A nanobody against a bacterial universal stress protein

Our starting design is a nanobody that sits across a helix of a bacterial universal stress protein and a neighbouring loop. Every structure here is computed, and every verdict on binding comes from a prediction rather than a measurement.

The target: MRNKDILWPTDFSDTAANALRYAIEMANLYHVGLRILHVVDQPIGDENYQLLIITPEELAQTMEKAAAEKMHELLAKLNSPLKIETVIRRGDAVEEILAEAESADVGMIVIASHGRSGLAHFLSTNVAEAVANKARCPVLVVK

The starting nanobody: QVQLQESGGGLVQAGGSLRLSCAASGNPFDLDTMGWYRQAPGKEREFVAAIFFLGTTNYADSVKGRFTISRDNAKNTVYLQMNSLKPEDTAVYYCASGLYPYWGQGTQVTVSS

The predicted pose of the binder on its target:
Amino acid sequence: MRNKDILWPTDFSDTAANALRYAIEMANLYHVGLRILHVVDQPIGDENYQLLIITPEELAQTMEKAAAEKMHELLAKLNSPLKIETVIRRGDAVEEILAEAESADVGMIVIASHGRSGLAHFLSTNVAEAVANKARCPVLVVK
Amino acid sequence: QVQLQESGGGLVQAGGSLRLSCAASGNPFDLDTMGWYRQAPGKEREFVAAIFFLGTTNYADSVKGRFTISRDNAKNTVYLQMNSLKPEDTAVYYCASGLYPYWGQGTQVTVSS
């Protein structure tokens, strides 16, 4: 964990935000940076593309641009002495969280568990459980 | 909406002490990181100290060992105890939340030689 950043995946929900305070504290405690990840779900299904009259790549780019704007808004709210990096990935939430944790060699993943009545966000299912089961680094699940 | 109000600034001689207070109004104080920042004339605002949700702290190297941040959640108040003050500590001191864009109006600290 020393010299390895803390990874905080967010879907920009209030549930994910409850984990942020712990991610920041872990980063402070271990004198490391915070890495904020958002995973954009890749659009699948020809019906959606035909109704929108755009390509799957054009839709994905639009979703990534919207995510980047949300990420900038999130950063603008923070007053922190920590080094913060942001990452946007496309794909399956579990796969991309694990891939980012490995590629950046993170020291810990701090992830919110979606409690009960969830919204249709990528952290609203068993994502936290799957990450905790498969990750090669410590995982702190915040309920 | 959160509002932050600093107090406790003033004029003090080098080697002296001051204690700043930051009273917060609003609901999320207990669940947030709080910090102190300062800005000297003609300089950019710089980090001084932070206290995090679970009580760990962080200090700028220039104040470490001399300043202590603490808080009283029952009073929604964060404190900065400043000891062994130096002329280079002269600045306007601002209280800020760590997870939200809330800032106080600032309180002047002047340390004379």

Numbering runs sequentially along each chain, not by an antibody scheme. The binder's CDR2 lies against the target's helix, around Tyr22, Glu25 and Asn28. CDR3 touches target Leu20 and Arg21 and hydrogen bonds to Lys77 and Asn79, while framework Phe47 rests on target Pro81. Each design is compared with the parent sequence, meaning the best so far.

Do F53Y and T57Q together send predicted binding up, down or nowhere? Down, so the parent stays. In CDR2, Tyr53 keeps target Tyr22 but loses Arg21, and Gln57 drops the backbone hydrogen bond to target Asn28. CDR3 also loses bonds to target Asn79, despite new contacts from binder Phe29 and Tyr37. Either swap could be responsible.

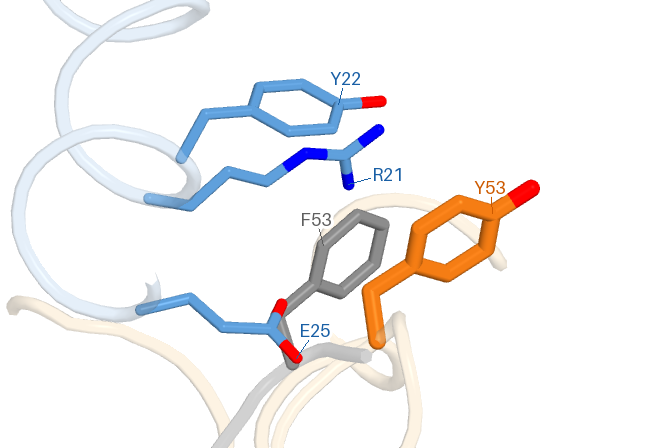
F53Y beside target Arg21, Tyr22 and Glu25, with the old side chain gray, the new one orange and target residues blue. Here and below, any dashes link polar atoms that lie close in one sampled model; a bond that most other predictions lack is treated as absent in the text.

What is the predicted consequence of F29K? Enhanced binding, and this becomes the parent. Neither phenylalanine nor lysine at this CDR1 position touches the target steadily, so the contacts leave the gain unexplained.

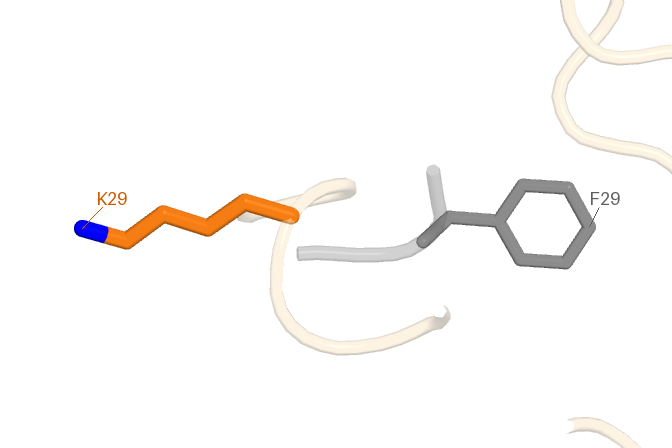
F29K, with the old binder laid onto the new pose and no target residue near enough to draw.

Which is expected to bind more strongly, L54S or the parent? The parent, by far. Its Leu54 in CDR2 lies against target Tyr22 and Glu25, whereas with serine the model cannot place the binder reliably. A small polar side chain probably cannot replace leucine's nonpolar cover over the helix.

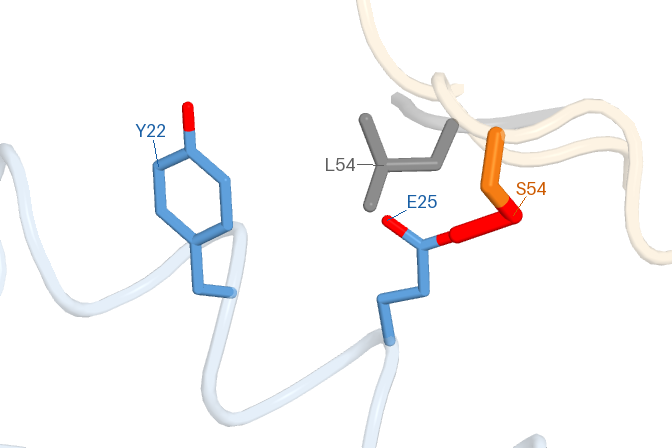
L54S beside target Tyr22 and Glu25.

Is T56S likely to reinforce the interaction? Yes, the prediction improves, and we carry it forward. Like threonine, Ser56 in CDR2 hydrogen bonds to target Glu25 and Asn28 and nestles against Glu25 and Leu29. The contacts do not separate them, though keeping the hydroxyl while shedding a methyl may ease a tight fit.

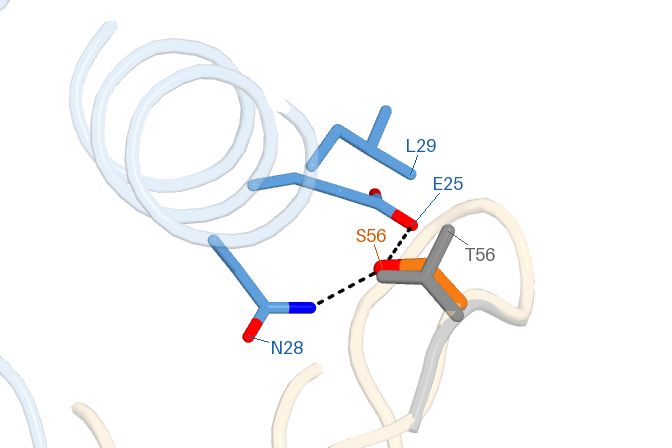
T56S beside target Glu25, Asn28 and Leu29.

Up, down or flat: where does L31T take predicted binding? Down. Neither residue at this CDR1 position has a lasting target contact, but neighbouring Asp32 loses its hold on target Arg21. Leucine may help position the loop.

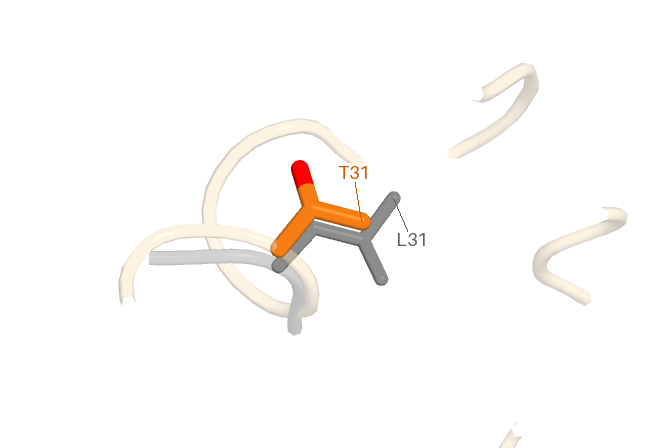
L31T, with no target residue close enough to show.

How would we sum up the modelled effect of S97R? Greatly reduced binding. This CDR3 position keeps its backbone bond to target Asn79, and binder Tyr100 gains one to target Lys77, but binder Leu99 comes away from the helix at Arg21 and Ile24. The long, charged arginine may distort CDR3.

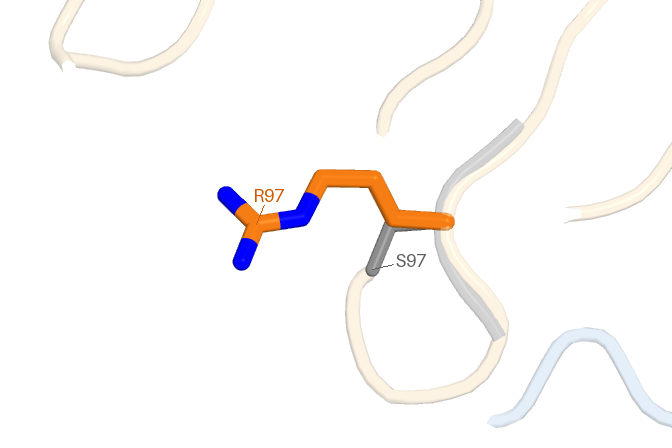
S97R, with no target residue within drawing range.

How does L99M rank against the parent? The parent is predicted to bind more strongly. Its Leu99 in CDR3 touches target Leu20, Arg21 and Ile24; methionine keeps only Leu20, although binder Phe52 picks up target Pro81. Both are hydrophobic, so leucine's branched shape probably matters.

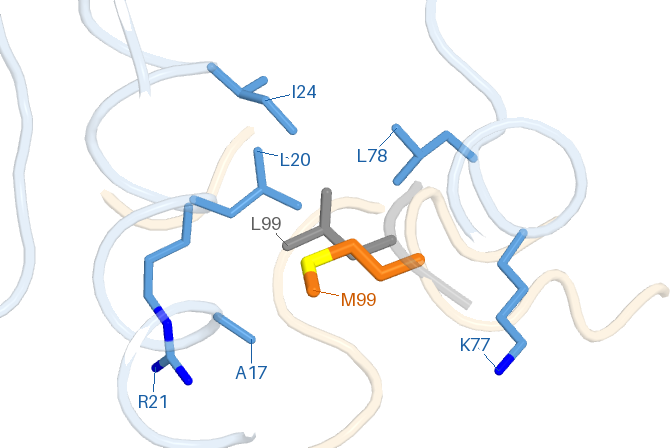
L99M among target Ala17, Leu20, Arg21, Ile24, Lys77 and Leu78.

Are D30E and G98I together likely to strengthen the interaction? Yes, the model favors them, and both enter the parent sequence. Position 30 in CDR1 has no regular target contact either way. In CDR3, Ile98 keeps glycine's backbone bond to target Asn79 and adds a side chain against Asn79, Ser80 and Pro81. Binder Leu99 also reaches target Leu78, while framework Tyr37 loses a bond to target Ser80. The added packing is a plausible cause, but neither swap is tested alone.

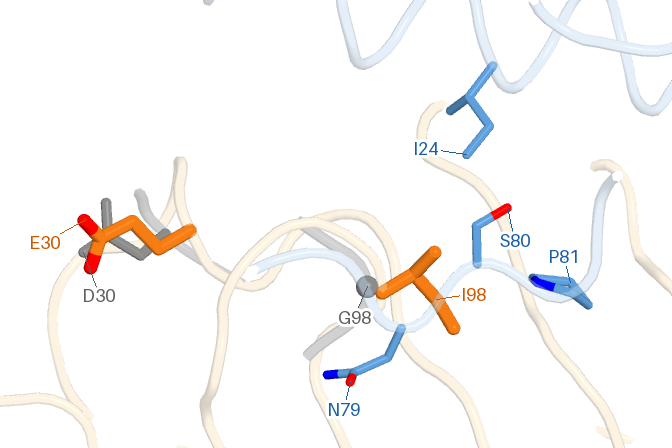
G98I and D30E, with target Ile24, Asn79, Ser80 and Pro81.

Does predicted binding rise, fall or stay flat with Y102W? It stays about flat, and we keep the parent. Tyr102 in CDR3 only grazes target Asn79, and tryptophan makes no consistent contact. Binder Leu99 loses target Leu78 at little apparent cost.

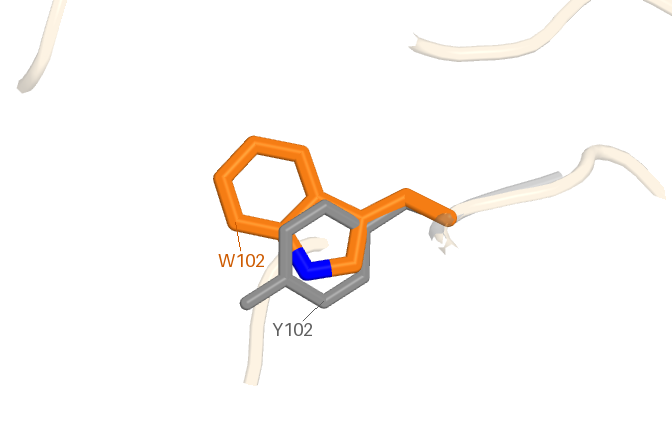
Y102W, with no target residue near enough to appear.

What does L99A do to computed binding? It reduces it sharply. Leucine fits among target Leu20, Arg21, Ile24 and Leu78, while alanine merely brushes Leu20, Ile24, Lys77 and Leu78. Taken with methionine, this suggests that the largely hydrophobic patch needs both bulk and the proper shape.

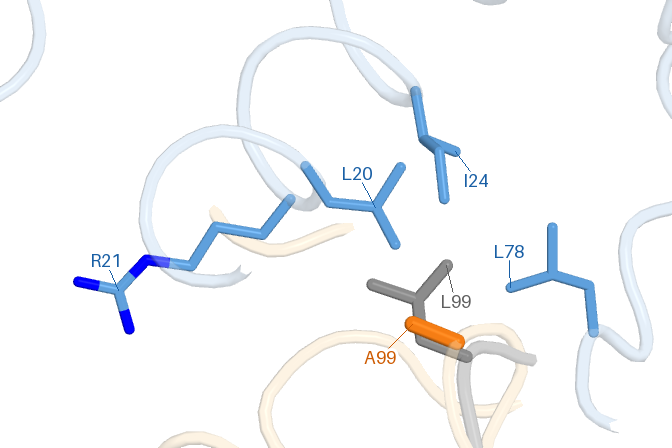
L99A beside target Leu20, Arg21, Ile24 and Leu78.

Between L54W and the parent, which looks the stronger binder? The parent, by a wide predicted margin. Leucine's fit against target Tyr22 and Glu25 gives way to an uncertain pose. Since serine also fares badly, the site seems to need a nonpolar group of moderate size.

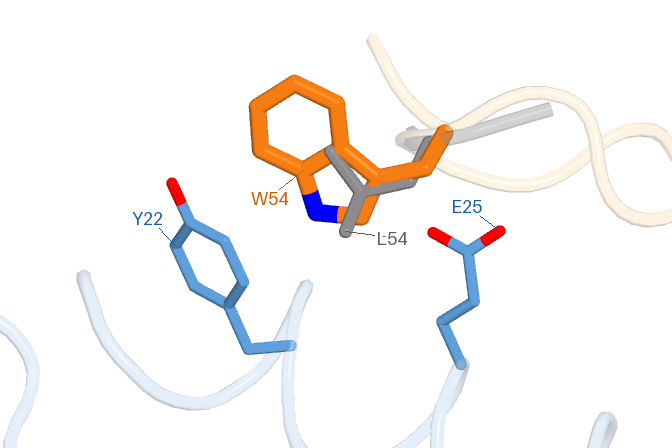
The L54W variant laid onto the earlier design's pose, beside target Tyr22 and Glu25.

Should we expect L54N to reinforce binding? No, it likely undermines it. Asn54 keeps the backbone bond to target Glu25 but loses the packing against Tyr22 and Glu25. Being close to leucine in size may explain why it does less harm than serine or tryptophan, while its polar amide makes a poor substitute.

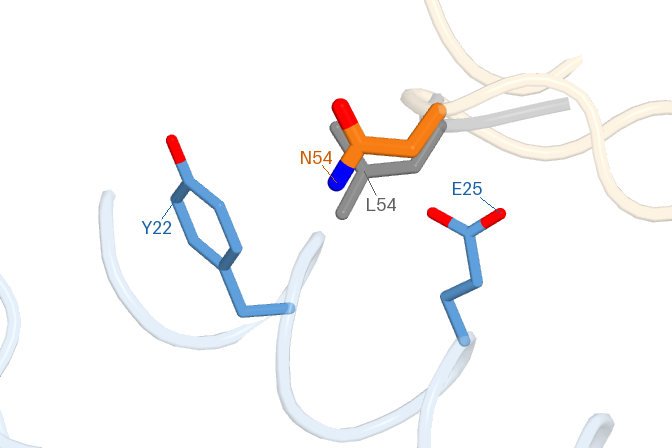
L54N next to target Tyr22 and Glu25.

Is the prediction for S56Y up, down or flat? Far down. Serine tucks against target Glu25 and Leu29 and bonds to Glu25 and Asn28; with tyrosine, no dependable pose emerges. The ring is probably too big for that space.

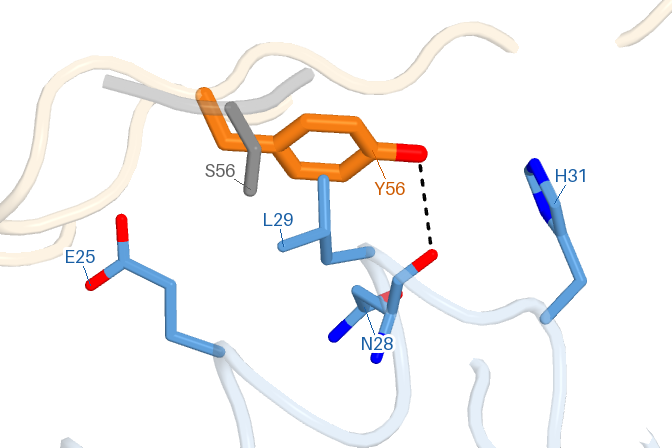
S56Y with target Glu25, Asn28, Leu29 and His31.

What is the expected result of S56T with I98G? Reduced binding. Both swaps restore starting residues. Thr56 keeps its hydrogen bonds but loses target Leu29, and Gly98 keeps its backbone bond but gives up the packing along target Asn79 to Pro81. Threonine has already trailed serine, so we cannot tell glycine's share.

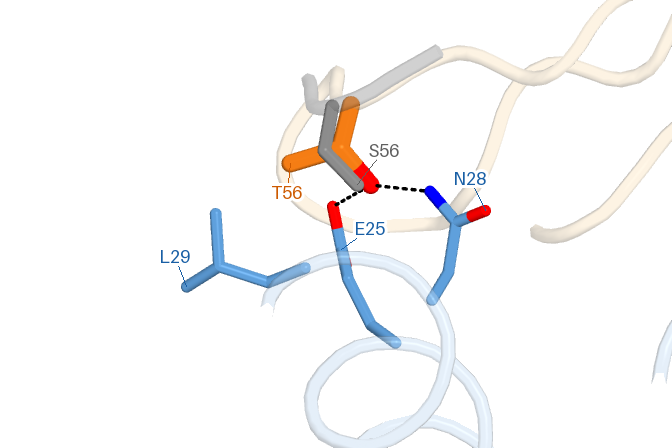
S56T beside target Glu25, Asn28 and Leu29.

Which ranks higher in predicted binding, N58K or the parent? Neither; they look equivalent, so asparagine stays. This CDR2 position trades a hydrogen bond to target Asn28 for contact with Pro81 and Leu82, while binder Ile98 loses target Ser80. The gains and losses may cancel.

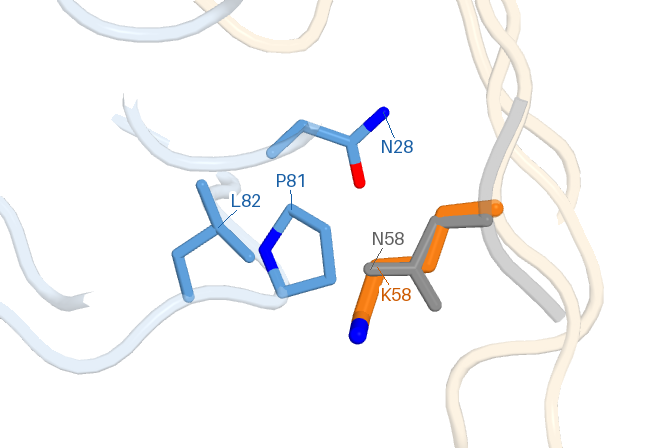
N58K beside target Asn28, Pro81 and Leu82.

Would S56L with T57S be expected to firm up the interaction? No, it is likely much weakened. Leu56 lies against target Glu25, Asn28 and Leu29 but has no hydroxyl for serine's side-chain bonds, and Ser57 loses the backbone bond to Asn28. CDR3 also slips from target Leu78 and Pro81. This fits a preference for a small hydroxyl at 56, though T57S may contribute.

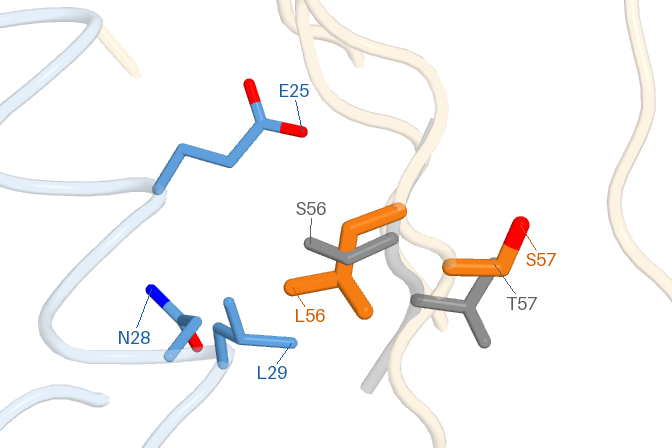
S56L and T57S with target Glu25, Asn28 and Leu29.

Which way does F52N move predicted binding, if at all? Steeply down. Phe52 in CDR2 covers target Ile24, Glu25 and Asn28, and with asparagine the model finds no convincing placement. A small amide presumably cannot replace that broad nonpolar face.

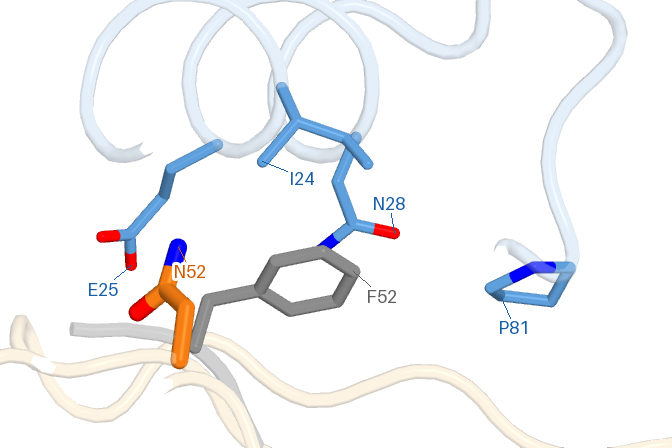
The F52N variant laid onto the earlier design's pose, with target Ile24, Glu25, Asn28 and Pro81.

What does the model make of F52Y with P101T? Much reduced binding. Tyr52 touches the same helix residues as phenylalanine, and Thr101 in CDR3 still meets target Lys77. Yet binder Asn58 loses its bond to target Asn28, and CDR3 loses target Leu78 and Pro81. The added hydroxyl or the loss of proline's rigidity could shift the fit; we cannot say which.

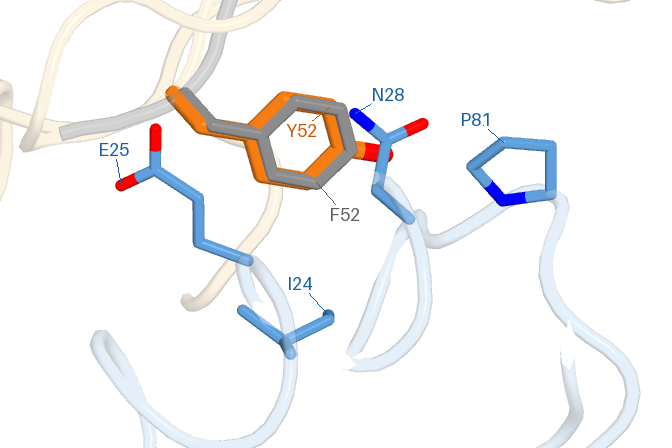
F52Y beside target Ile24, Glu25, Asn28 and Pro81.

The best design overall carries F29K, D30E, T56S and G98I. It is predicted to bind far better than the start, with a confidently modelled interface that includes a salt bridge from binder Asp32 to target Arg21.

Its sequence: QVQLQESGGGLVQAGGSLRLSCAASGNPKELDTMGWYRQAPGKEREFVAAIFFLGSTNYADSVKGRFTISRDNAKNTVYLQMNSLKPEDTAVYYCASILYPYWGQGTQVTVSS

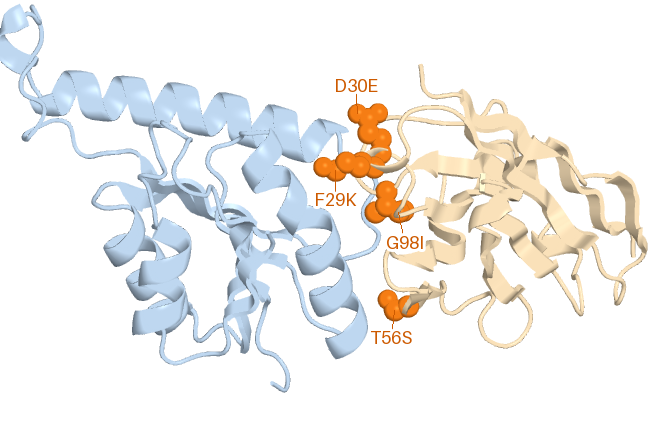
The final complex, target pale blue and binder pale orange, with side chains that differ from the start as orange spheres.

So what does this target want from a binder? Along its helix, the predictions favor phenylalanine at binder position 52, a medium-sized hydrophobic leucine at 54, and a small serine at 56 bonding to target Glu25 and Asn28, supported by CDR2's backbone bonds. In CDR3 they favor a small serine at 97, a branched leucine at 99 against target Leu20, Ile24 and Leu78, and probably isoleucine at 98 along the target's loop. Lys29 and Leu31 are preferred in CDR1 without steady contacts of their own, while positions 58 and 102 tolerate the swaps tried. The predictions argue against polar replacements at 52 or 54, bulky ones at 54, 56 or 97, and shrinking or unbranching Leu99.